The target is a glyoxalase from an Actinomycetes bacterium: MRLHHVNIAVHPDLLEAEMGFLAGCLGLSRLDPGPELAERARWYEFPDGSQVHLSRTTDPISTRPGHIALDVGDALDEIDQRLVAAGLSPQRQQGREPAVSLVSDPAGHLWELRAPD

The starting binder is a nanobody, numbered sequentially along its chain: QVQLVESGGGLVQAGGSLRLSCAASGSISFIAYMGWYRQAPGKQREVVATSLNAFLPAYADSVKGRFTISRDNDKNTVDLQMNNLKPEDTADYYCRANILDEDFIQVDYWGQGTQVTVSS

The two are predicted to dock like this:
Amino acid sequence: MRLHHVNIAVHPDLLEAEMGFLAGCLGLSRLDPGPELAERARWYEFPDGSQVHLSRTTDPISTRPGHIALDVGDALDEIDQRLVAAGLSPQRQQGREPAVSLVSDPAGHLWELRAPD
Amino acid sequence: QVQLVESGGGLVQAGGSLRLSCAASGSISFIAYMGWYRQAPGKQREVVATSLNAFLPAYADSVKGRFTISRDNDKNTVDLQMNNLKPEDTADYYCRANILDEDFIQVDYWGQGTQVTVSS
């Protein structure tokens, strides 16, 4: 058993920013969903084949989503720099081992970005 | 442990204004969400305004254009500016925050509430 994908809801006005977070900051590869789904599907892949799928909603978001934790290997400092350059505010957790940064993505979802155990 | 403390409630005449404030303190690694809820006597608790991040405040239809939520991540506070108050805004107002603590346990916290009474 392994994770196939997670689905993340995003407001349409923030879709491009969220795509930039996944591809530009986290470095995920975008998957081609084929011509039938090309207008609607926004799918991204980690190196291990697990995926992030973006869904769209105009509903007011008043929920409290959980968070996604990623093992980012030795790339944590580089990812923090890309996040800052994208106008996001990663919060490096002082004194914590392994190293961890916490960040809200453009859509308002919490991510825990961590060095390996 | 985490605590939420509300302030700024009270009695005001219709058409008046109040500013509510909520401060989070304690063992906090990250605040994912802050918002304001209210409960009038005999009614269900309802959302008033939410702030998932600085870019997307959301408001109940009944308060749009009159209430403004603002969040200060440096102070771990969320404020609610309430203008043009009406008697139907009378309720207990509750701060809610979704917080990741120092053990990375993510939990909702509620304040004890602050009473707002709007007289006609």
């Amino acid at each position: 058993m392994r994770l196939h994908h997670v689905n993340i809801a995003v407001h349409p006005d923030l879709l491009e920013a969220e795509m930039g977070f996944l591809a530009g900051c986290l470095g995920l590869s975008r998957l081609d969903p084929g011509p039938e789904l090309a207008e609607r599907a926004r799918w991204y892949e980690f190196p291990d084949g697990s995926q992030v799928h973006l869904s769209r909603t105009t509903d007011p978001i008043s929920t409290r989503p959980g968070h996604i934790a990623l093992d980012v290997g030795d790339a944590l400092d580089e990812i923090d720099q890309r996040l800052v350059a994208a106008g996001l505010s990663p919060q490096r957790q002082q004194g914590r081992e392994p190293a961890v940064s916490l960040v809200s993505d453009p859509a308002g979802h919490l991510w825990e970005l961590r060095a390996p155990d | 442990q985490v605590q939420l403390v509300e302030s700024g409630g009270g009695l005001v005449q219709a058409g008046g204004s109040l500013r509510l404030s909520c401060a989070a303190s304690g063992s906090i690694s990250f605040i994912a969400y802050m918002g304001w809820y209210r409960q009038a006597p005999g009614k269900q608790r309802e959302v008033v305004a939410t702030s998932l991040n600085a870019f997307l405040p959301a408001y109940a239809d009944s308060v749009k254009g009159r209430f403004t939520i603002s969040r200060d991540n440096d102070k771990n506070t969320v404020d609610l500016q309430m203008n043009n108050l009406k008697p139907e805004d009378t309720a207990d107002y509750y701060c809610r925050a979704n917080i990741l603590d120092e053990d990375f346990i993510q939990v909702d916290y509620w304040g004890q509430g602050t009473q707002v009474t709007v007289s006609s």

The site spans target strands carrying Leu102, Ser104 and Leu110, and nearby loops, notably Pro60 to His67. Binder Phe30 in CDR1 and Leu100 and Phe104 in CDR3 cover the strands, while binder Gln106 reaches target His67. All structures and effects on binding here are a prediction model's presumably reasonable guesses, not measurements. Each mutant is built on the best design so far, the working design, and compared with it.

The first mutant is Phe30Arg + Tyr33Phe + Thr50Arg + Arg96Lys. Phe30 lies against target Gln91, Leu102, Val103 and Leu110; the others make little or no contact. It scores below the starting design and has no reliable placement. A charge on that hydrophobic patch is one possible cause.

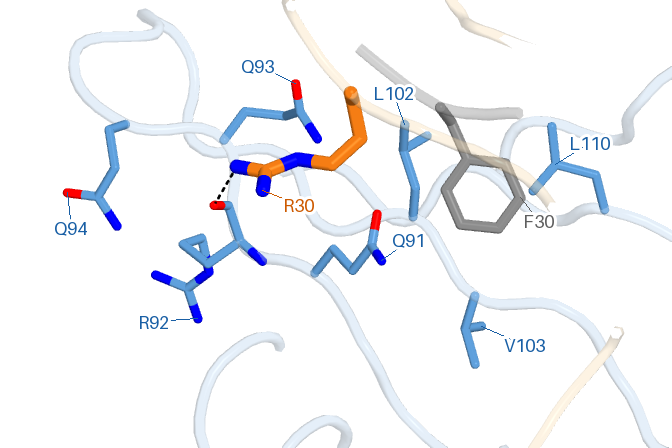
Phe30Arg, old side chain gray and new orange, with target residues including Leu102 and Leu110 in blue. Dashes in these pictures mark polar contacts in a single prediction; only those that persist from model to model count as bonds in the text.

In Asn53Ser + Ala58His + Glu102Leu, Asn53 hydrogen-bonds to the target Pro106 backbone, Ala58 grazes target Pro60, and the Glu102 backbone bonds to target Arg96. The set is predicted to be neutral and is not kept. Both bonds survive, His58 rests on Pro60, and binder Leu56 gains target His11, without net benefit.

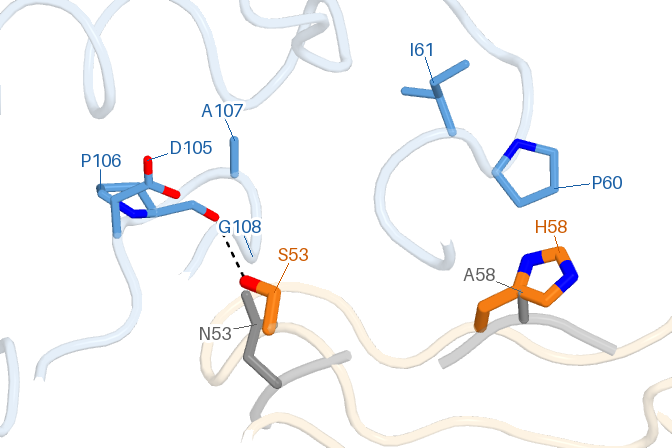
Asn53Ser and Ala58His near target Pro106 and Pro60.

Ser29Gly + Thr50Ser + Asp108Asn alters peripheral residues: Ser29 brushes target Gln91, Gln93 and Leu102, Thr50 brushes target Ile61, and Asp108 has no stable partner. This is a poorer predicted binder, with uncertain placement. Glycine may loosen CDR1.

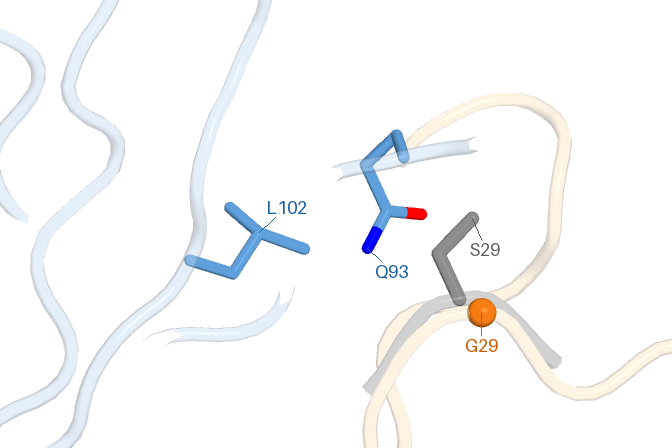
Ser29Gly beside target Gln93 and Leu102.

Arg96Asn + Asp103Asn + Asp108Trp replaces charged residues that lack lasting target contacts. It is expected to reduce affinity, and no dependable binding mode emerges. The old contacts do not explain this.

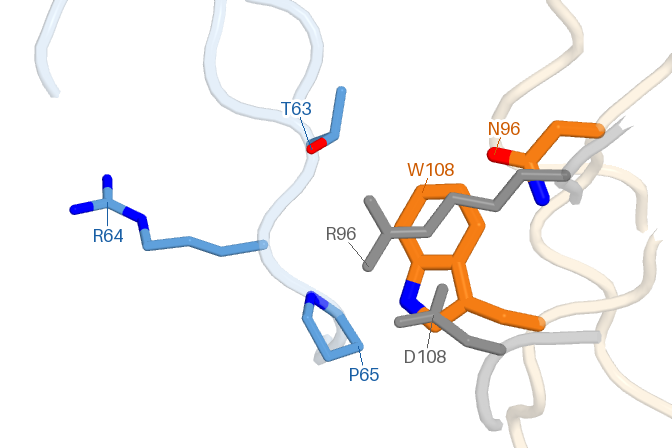
Asp108Trp and Arg96Asn near target Thr63, Arg64 and Pro65.

Ser29Ala + Phe30Tyr + Asn53Ser changes the lightly touching serine, the ring over target Leu102 and the asparagine bonded to target Pro106. The mutant is predicted to bind more tightly and becomes the working design. Tyr30 keeps most of the ring's packing and hydrogen-bonds to the backbone and side chain of target Ser104, while Ser53 gives up the Pro106 bond. The added hydroxyl plausibly helps by reaching the polar rim of a hydrophobic patch, although it is not tested alone.

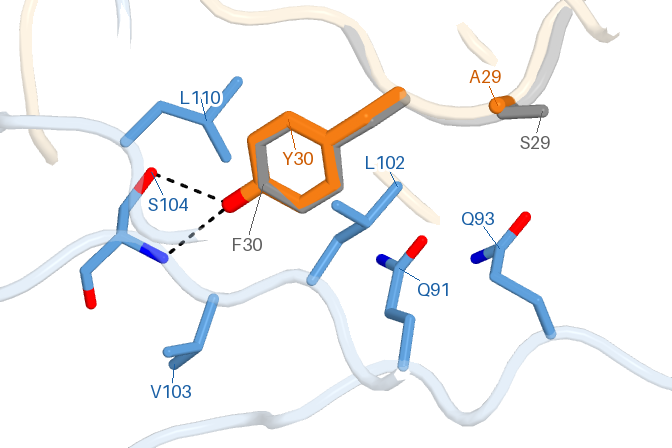
Phe30Tyr and Ser29Ala with target Gln91, Leu102 and Ser104.

Next is Arg96Val + Asn98Asp + Leu100Phe. Binder Arg96 has no steady partner, Asn98 rests on target Pro65, and Leu100 on target Leu102. It scores far below the working design and cannot be placed reliably. Crowding by the ring or a more negative CDR3 could be responsible.

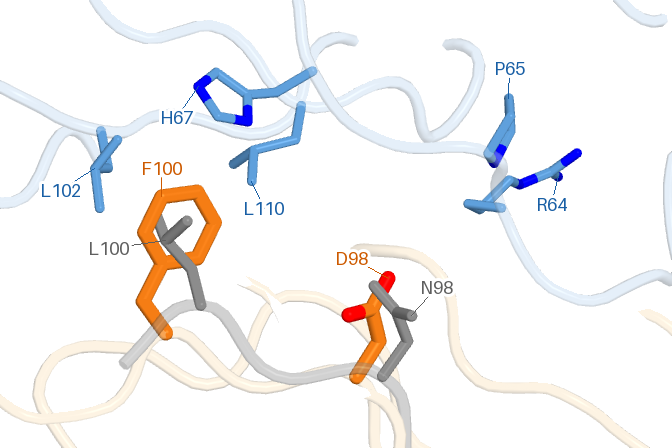
Leu100Phe and Asn98Asp near target Pro65, Leu102 and Leu110.

In Ala32Val + Thr50Asn, Ala32 only just reaches target Leu110 and Thr50 has no stable contact. The pair is predicted to be beneficial and is carried forward. Val32 and binder Leu100 now pack against Leu110, Asn50 skims target Pro60 and Ile61, and binder Gln106 bonds to the target Gly66 backbone, though binder Asn98 leaves target Pro65. Valine may fill space that alanine left empty.

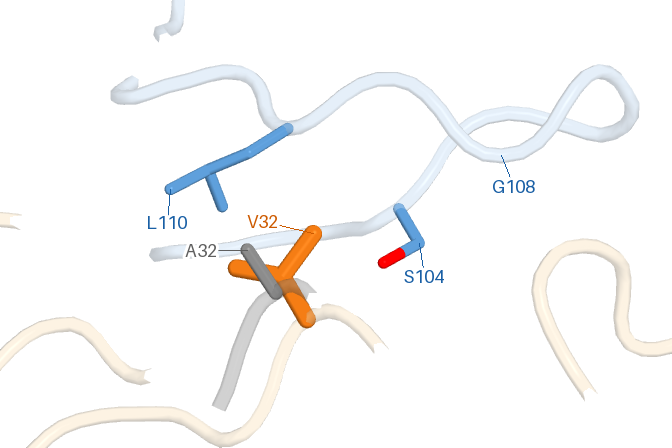
Ala32Val with target Ser104, Gly108 and Leu110.

Leu52Tyr + Gln106Tyr replaces a leucine grazing target Ser62, Arg64, Ala107 and Gly108, and the glutamine bonded to target Gly66 and His67. The mutant is predicted to bind more weakly. Tyr52 meets target Thr63 and Tyr106 keeps a His67 bond, but the binder shifts and its Tyr30 loses the bonds to target Ser104. Accommodating the new rings may cost that anchor.

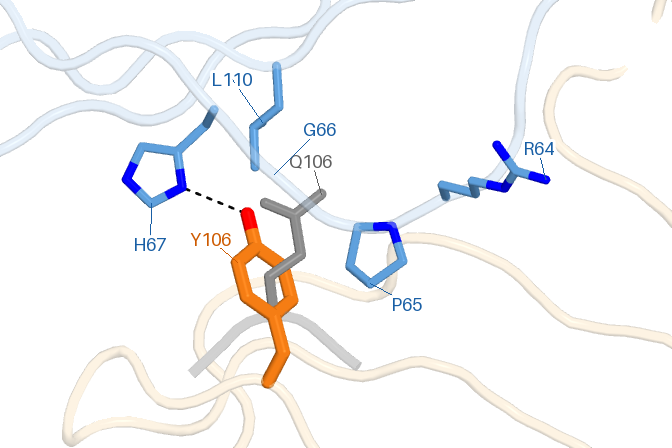
Gln106Tyr against target Pro65, Gly66 and His67.

In Tyr33Glu + Leu52Tyr + Ala54Pro + Leu56Ala, Tyr33 rests on target Thr63 and Leu56 on target His11 and Leu14; Leu52 makes glancing contacts and Ala54 no steady ones. This is a far better predicted binder and becomes the working design. Glu33 hydrogen-bonds to Thr63. Tyr52 settles among target Ile61, Thr63 and Ser104, bonding to the backbones of target Asp105, Gly108 and His109. Ala56 loses its contacts, while the binder Ala29 backbone gains a bond to target Gln91. Tyrosine seems suited to a pocket lined with backbone groups, but the credit belongs to the whole set.

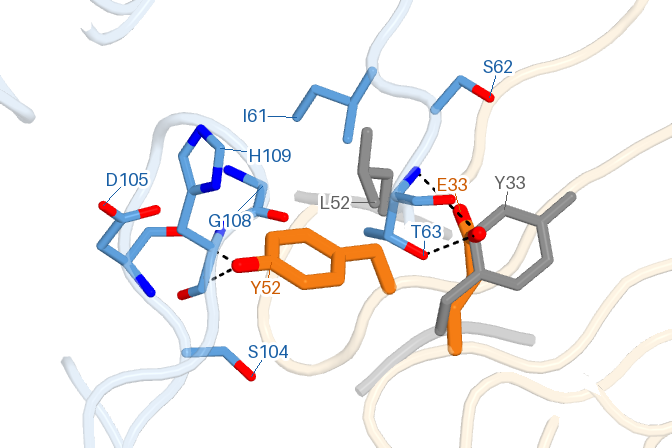
Leu52Tyr and Tyr33Glu with target Thr63, Asp105, Gly108 and His109.

Gln106Tyr + Val107Gly changes the glutamine lying along target Pro65 to His67 and a valine that brushes Pro65. It is expected to reduce affinity greatly. Tyr106 still contacts that loop, but the binder moves, losing its CDR1 bonds to target Gln91 and Ser104, which probably accounts for the drop.

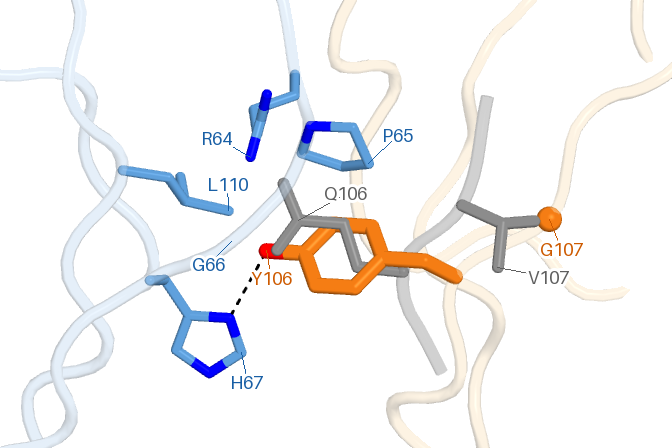
Gln106Tyr and Val107Gly beside target Pro65, Gly66 and His67.

In Arg96Thr + Leu100Ser + Phe104Leu + Asp108Ser, binder Arg96 by now bonds to target Thr63, and Asp108 rests on target Pro65. Leu100 covers target Leu102 and Leu110, and Phe104 covers target Arg96, Val100, Leu102 and Glu112. The result is a much poorer predicted binder. Leu104 keeps the same partners, but Thr96 loses Thr63 and both serines scarcely reach the target. The shorter side chains probably sacrifice both polar and hydrophobic contact.

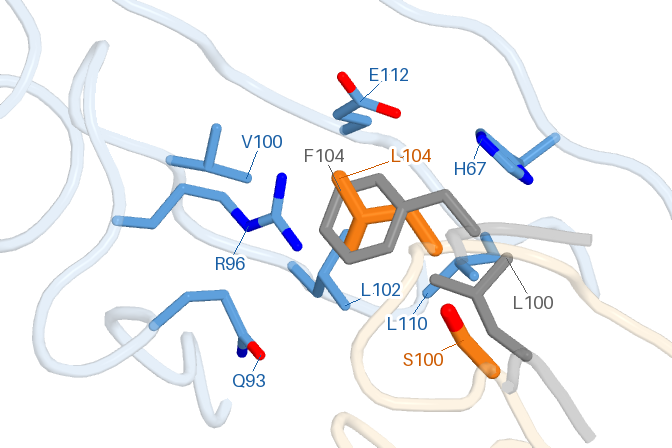
Phe104Leu and Leu100Ser with target Arg96, Leu102 and Leu110.

Gln106Tyr alone replaces the glutamine bonded to target Gly66 and His67. It is predicted to be strongly deleterious. Tyrosine retains both bonds, yet the binder shifts and CDR1 loses bonds to target Gln91 and the Ser104 backbone. The ring apparently fits locally only by displacing other parts of the interface.

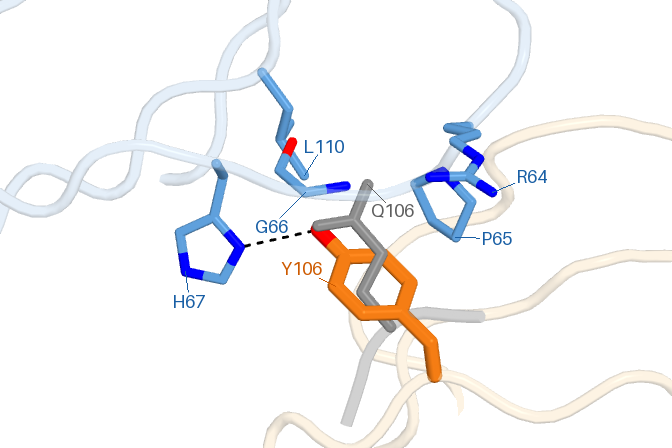
Gln106Tyr with target Arg64 to His67 and Leu110.

Ile31Val + Gln106Tyr combines that substitution at target Gly66 and His67 with trimming an isoleucine that has no stable contact. It scores far below the working design. Val31 gains no partner, and the binder shifts away from its bonds to target Gln91 and Ser104, much as with tyrosine alone.

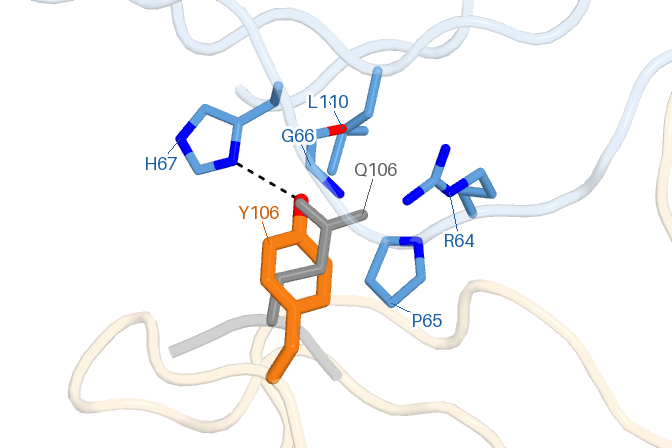
Gln106Tyr near target Gly66, His67 and Leu110.

Val32Ala + Gln106Glu shortens the valine on target Thr63 and Leu110 and turns the amide facing target Gly66 and His67 into an acid. Binding is predicted to be much weaker, with no trustworthy placement. Alanine offers less packing, and charged glutamate cannot donate side-chain hydrogen bonds; either could matter.

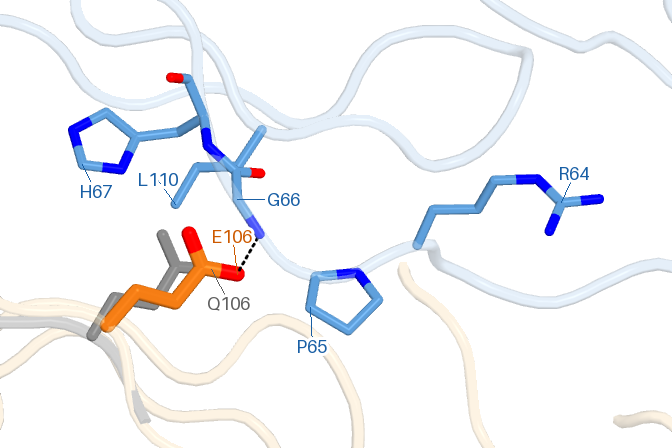
Gln106Glu beside target Pro65, Gly66 and His67.

Ile105Glu changes a CDR3 residue with no persistent target contact. It is expected to reduce affinity. Glutamate finds no partner either, so the contacts offer no explanation.

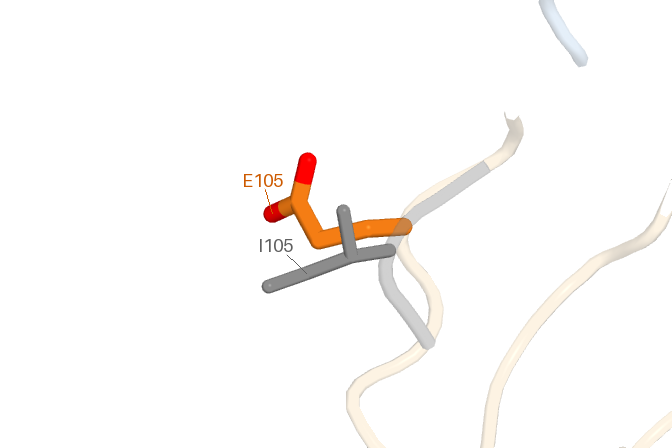
Ile105Glu, with no target residue near enough to draw.

Arg96Gln replaces the binder arginine bonded to the backbone and side chain of target Thr63. The mutant is predicted to bind far more weakly. Gln96 makes no steady contact, binder Val32 leaves Thr63, and CDR1 loses bonds to target Gln91 and Ser104. Arginine's reach seems to hold the wider interface in register.

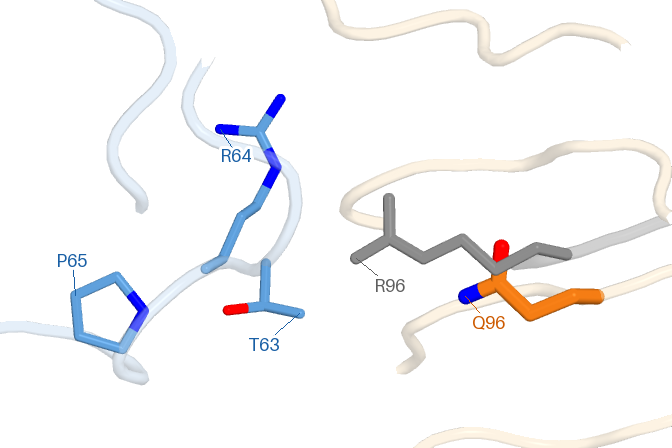
Binder Arg96Gln near target Thr63, Arg64 and Pro65.

Val107Ile slightly enlarges a residue that only grazes target Pro65. It scores far below the working design. Ile107 loses that touch, and binder Arg96 and Asn98 lose bonds to the target's Thr63 and Arg64 segment. Even this conservative substitution may disturb how CDR3 sits.

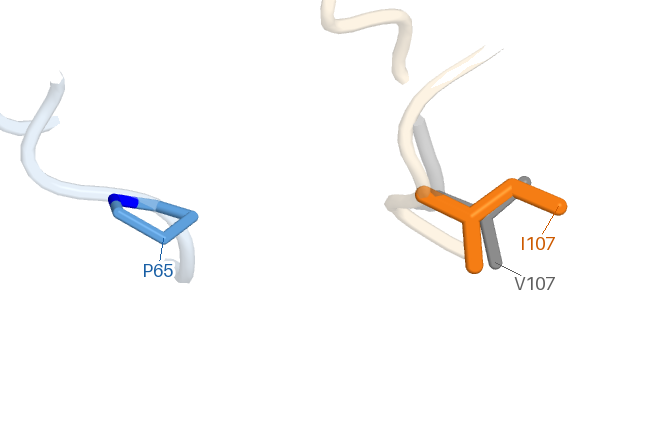
Val107Ile beside target Pro65.

Ala58His replaces an alanine that currently has no stable contact. It is expected to enhance affinity and is kept. His58 packs against target Pro60, presumably extending the interface at its edge. The same contact appears in the earlier neutral mutant, where companion substitutions or the different background may mask a benefit.

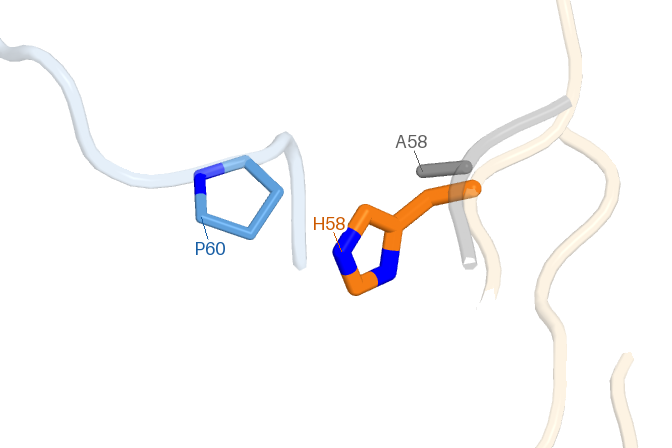
Ala58His beside target Pro60.

In Glu33Tyr + Ser53Arg, Glu33 bonds to the backbone and side chain of target Thr63, and Ser53 brushes target Ser104. The pair is predicted to be strongly deleterious. Both new residues make only faint contact, the binder shifts, and its Val32 and Tyr52 leave Thr63. Loss of the glutamate's bonds or arginine's bulk may be the cause.

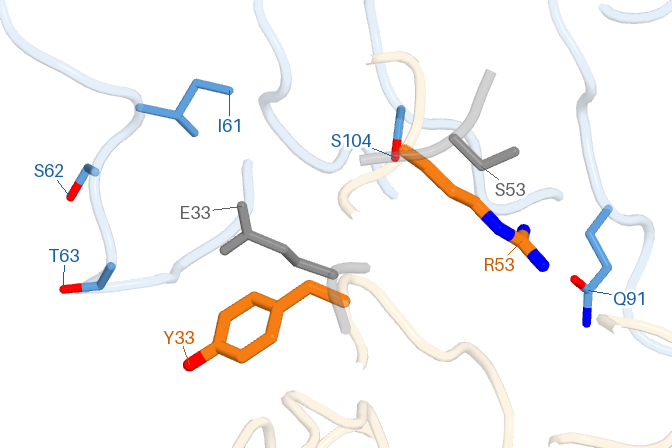
Glu33Tyr and Ser53Arg with target Thr63, Gln91 and Ser104.

The best design, a far better predicted binder than the start with a confidently modelled interface, carries Ser29Ala + Phe30Tyr + Ala32Val + Tyr33Glu + Thr50Asn + Leu52Tyr + Asn53Ser + Ala54Pro + Leu56Ala + Ala58His: QVQLVESGGGLVQAGGSLRLSCAASGSIAYIVEMGWYRQAPGKQREVVANSYSPFAPHYADSVKGRFTISRDNDKNTVDLQMNNLKPEDTADYYCRANILDEDFIQVDYWGQGTQVTVSS

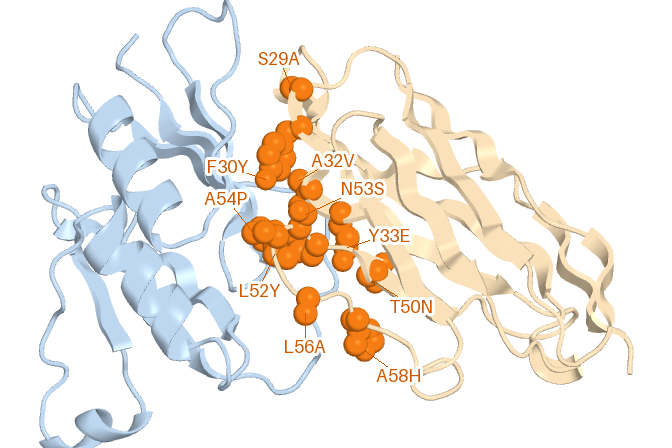
The final complex, target pale blue and binder pale orange, with substituted side chains as orange spheres.

The predictions favor a binder that covers target Leu102 and Leu110 with nonpolar surface, here from Tyr30, Val32, Leu100 and Phe104, and secures that patch with hydrogen bonds. Tyrosines at binder positions 30 and 52 combine packing with bonds to the target's Ser104 to His109 stretch, although neither is tested alone. The target loop from Thr63 to His67 suits polar partners: binder Glu33, Arg96, Asn98 and Gln106, with single substitutions supporting the arginine and glutamine. Histidine at binder position 58 adds packing on target Pro60.

The predictions disfavor tyrosine at binder position 106, a shorter residue at 96, isoleucine at 107 and glutamate at 105. With less certainty, they also argue against charge at 30 and smaller side chains at 32 or 100. Above all, they favor substitutions that preserve the bonds to target Thr63 and Ser104 together, since a side chain that fits its own neighbors can still pull the rest of the binder out of place.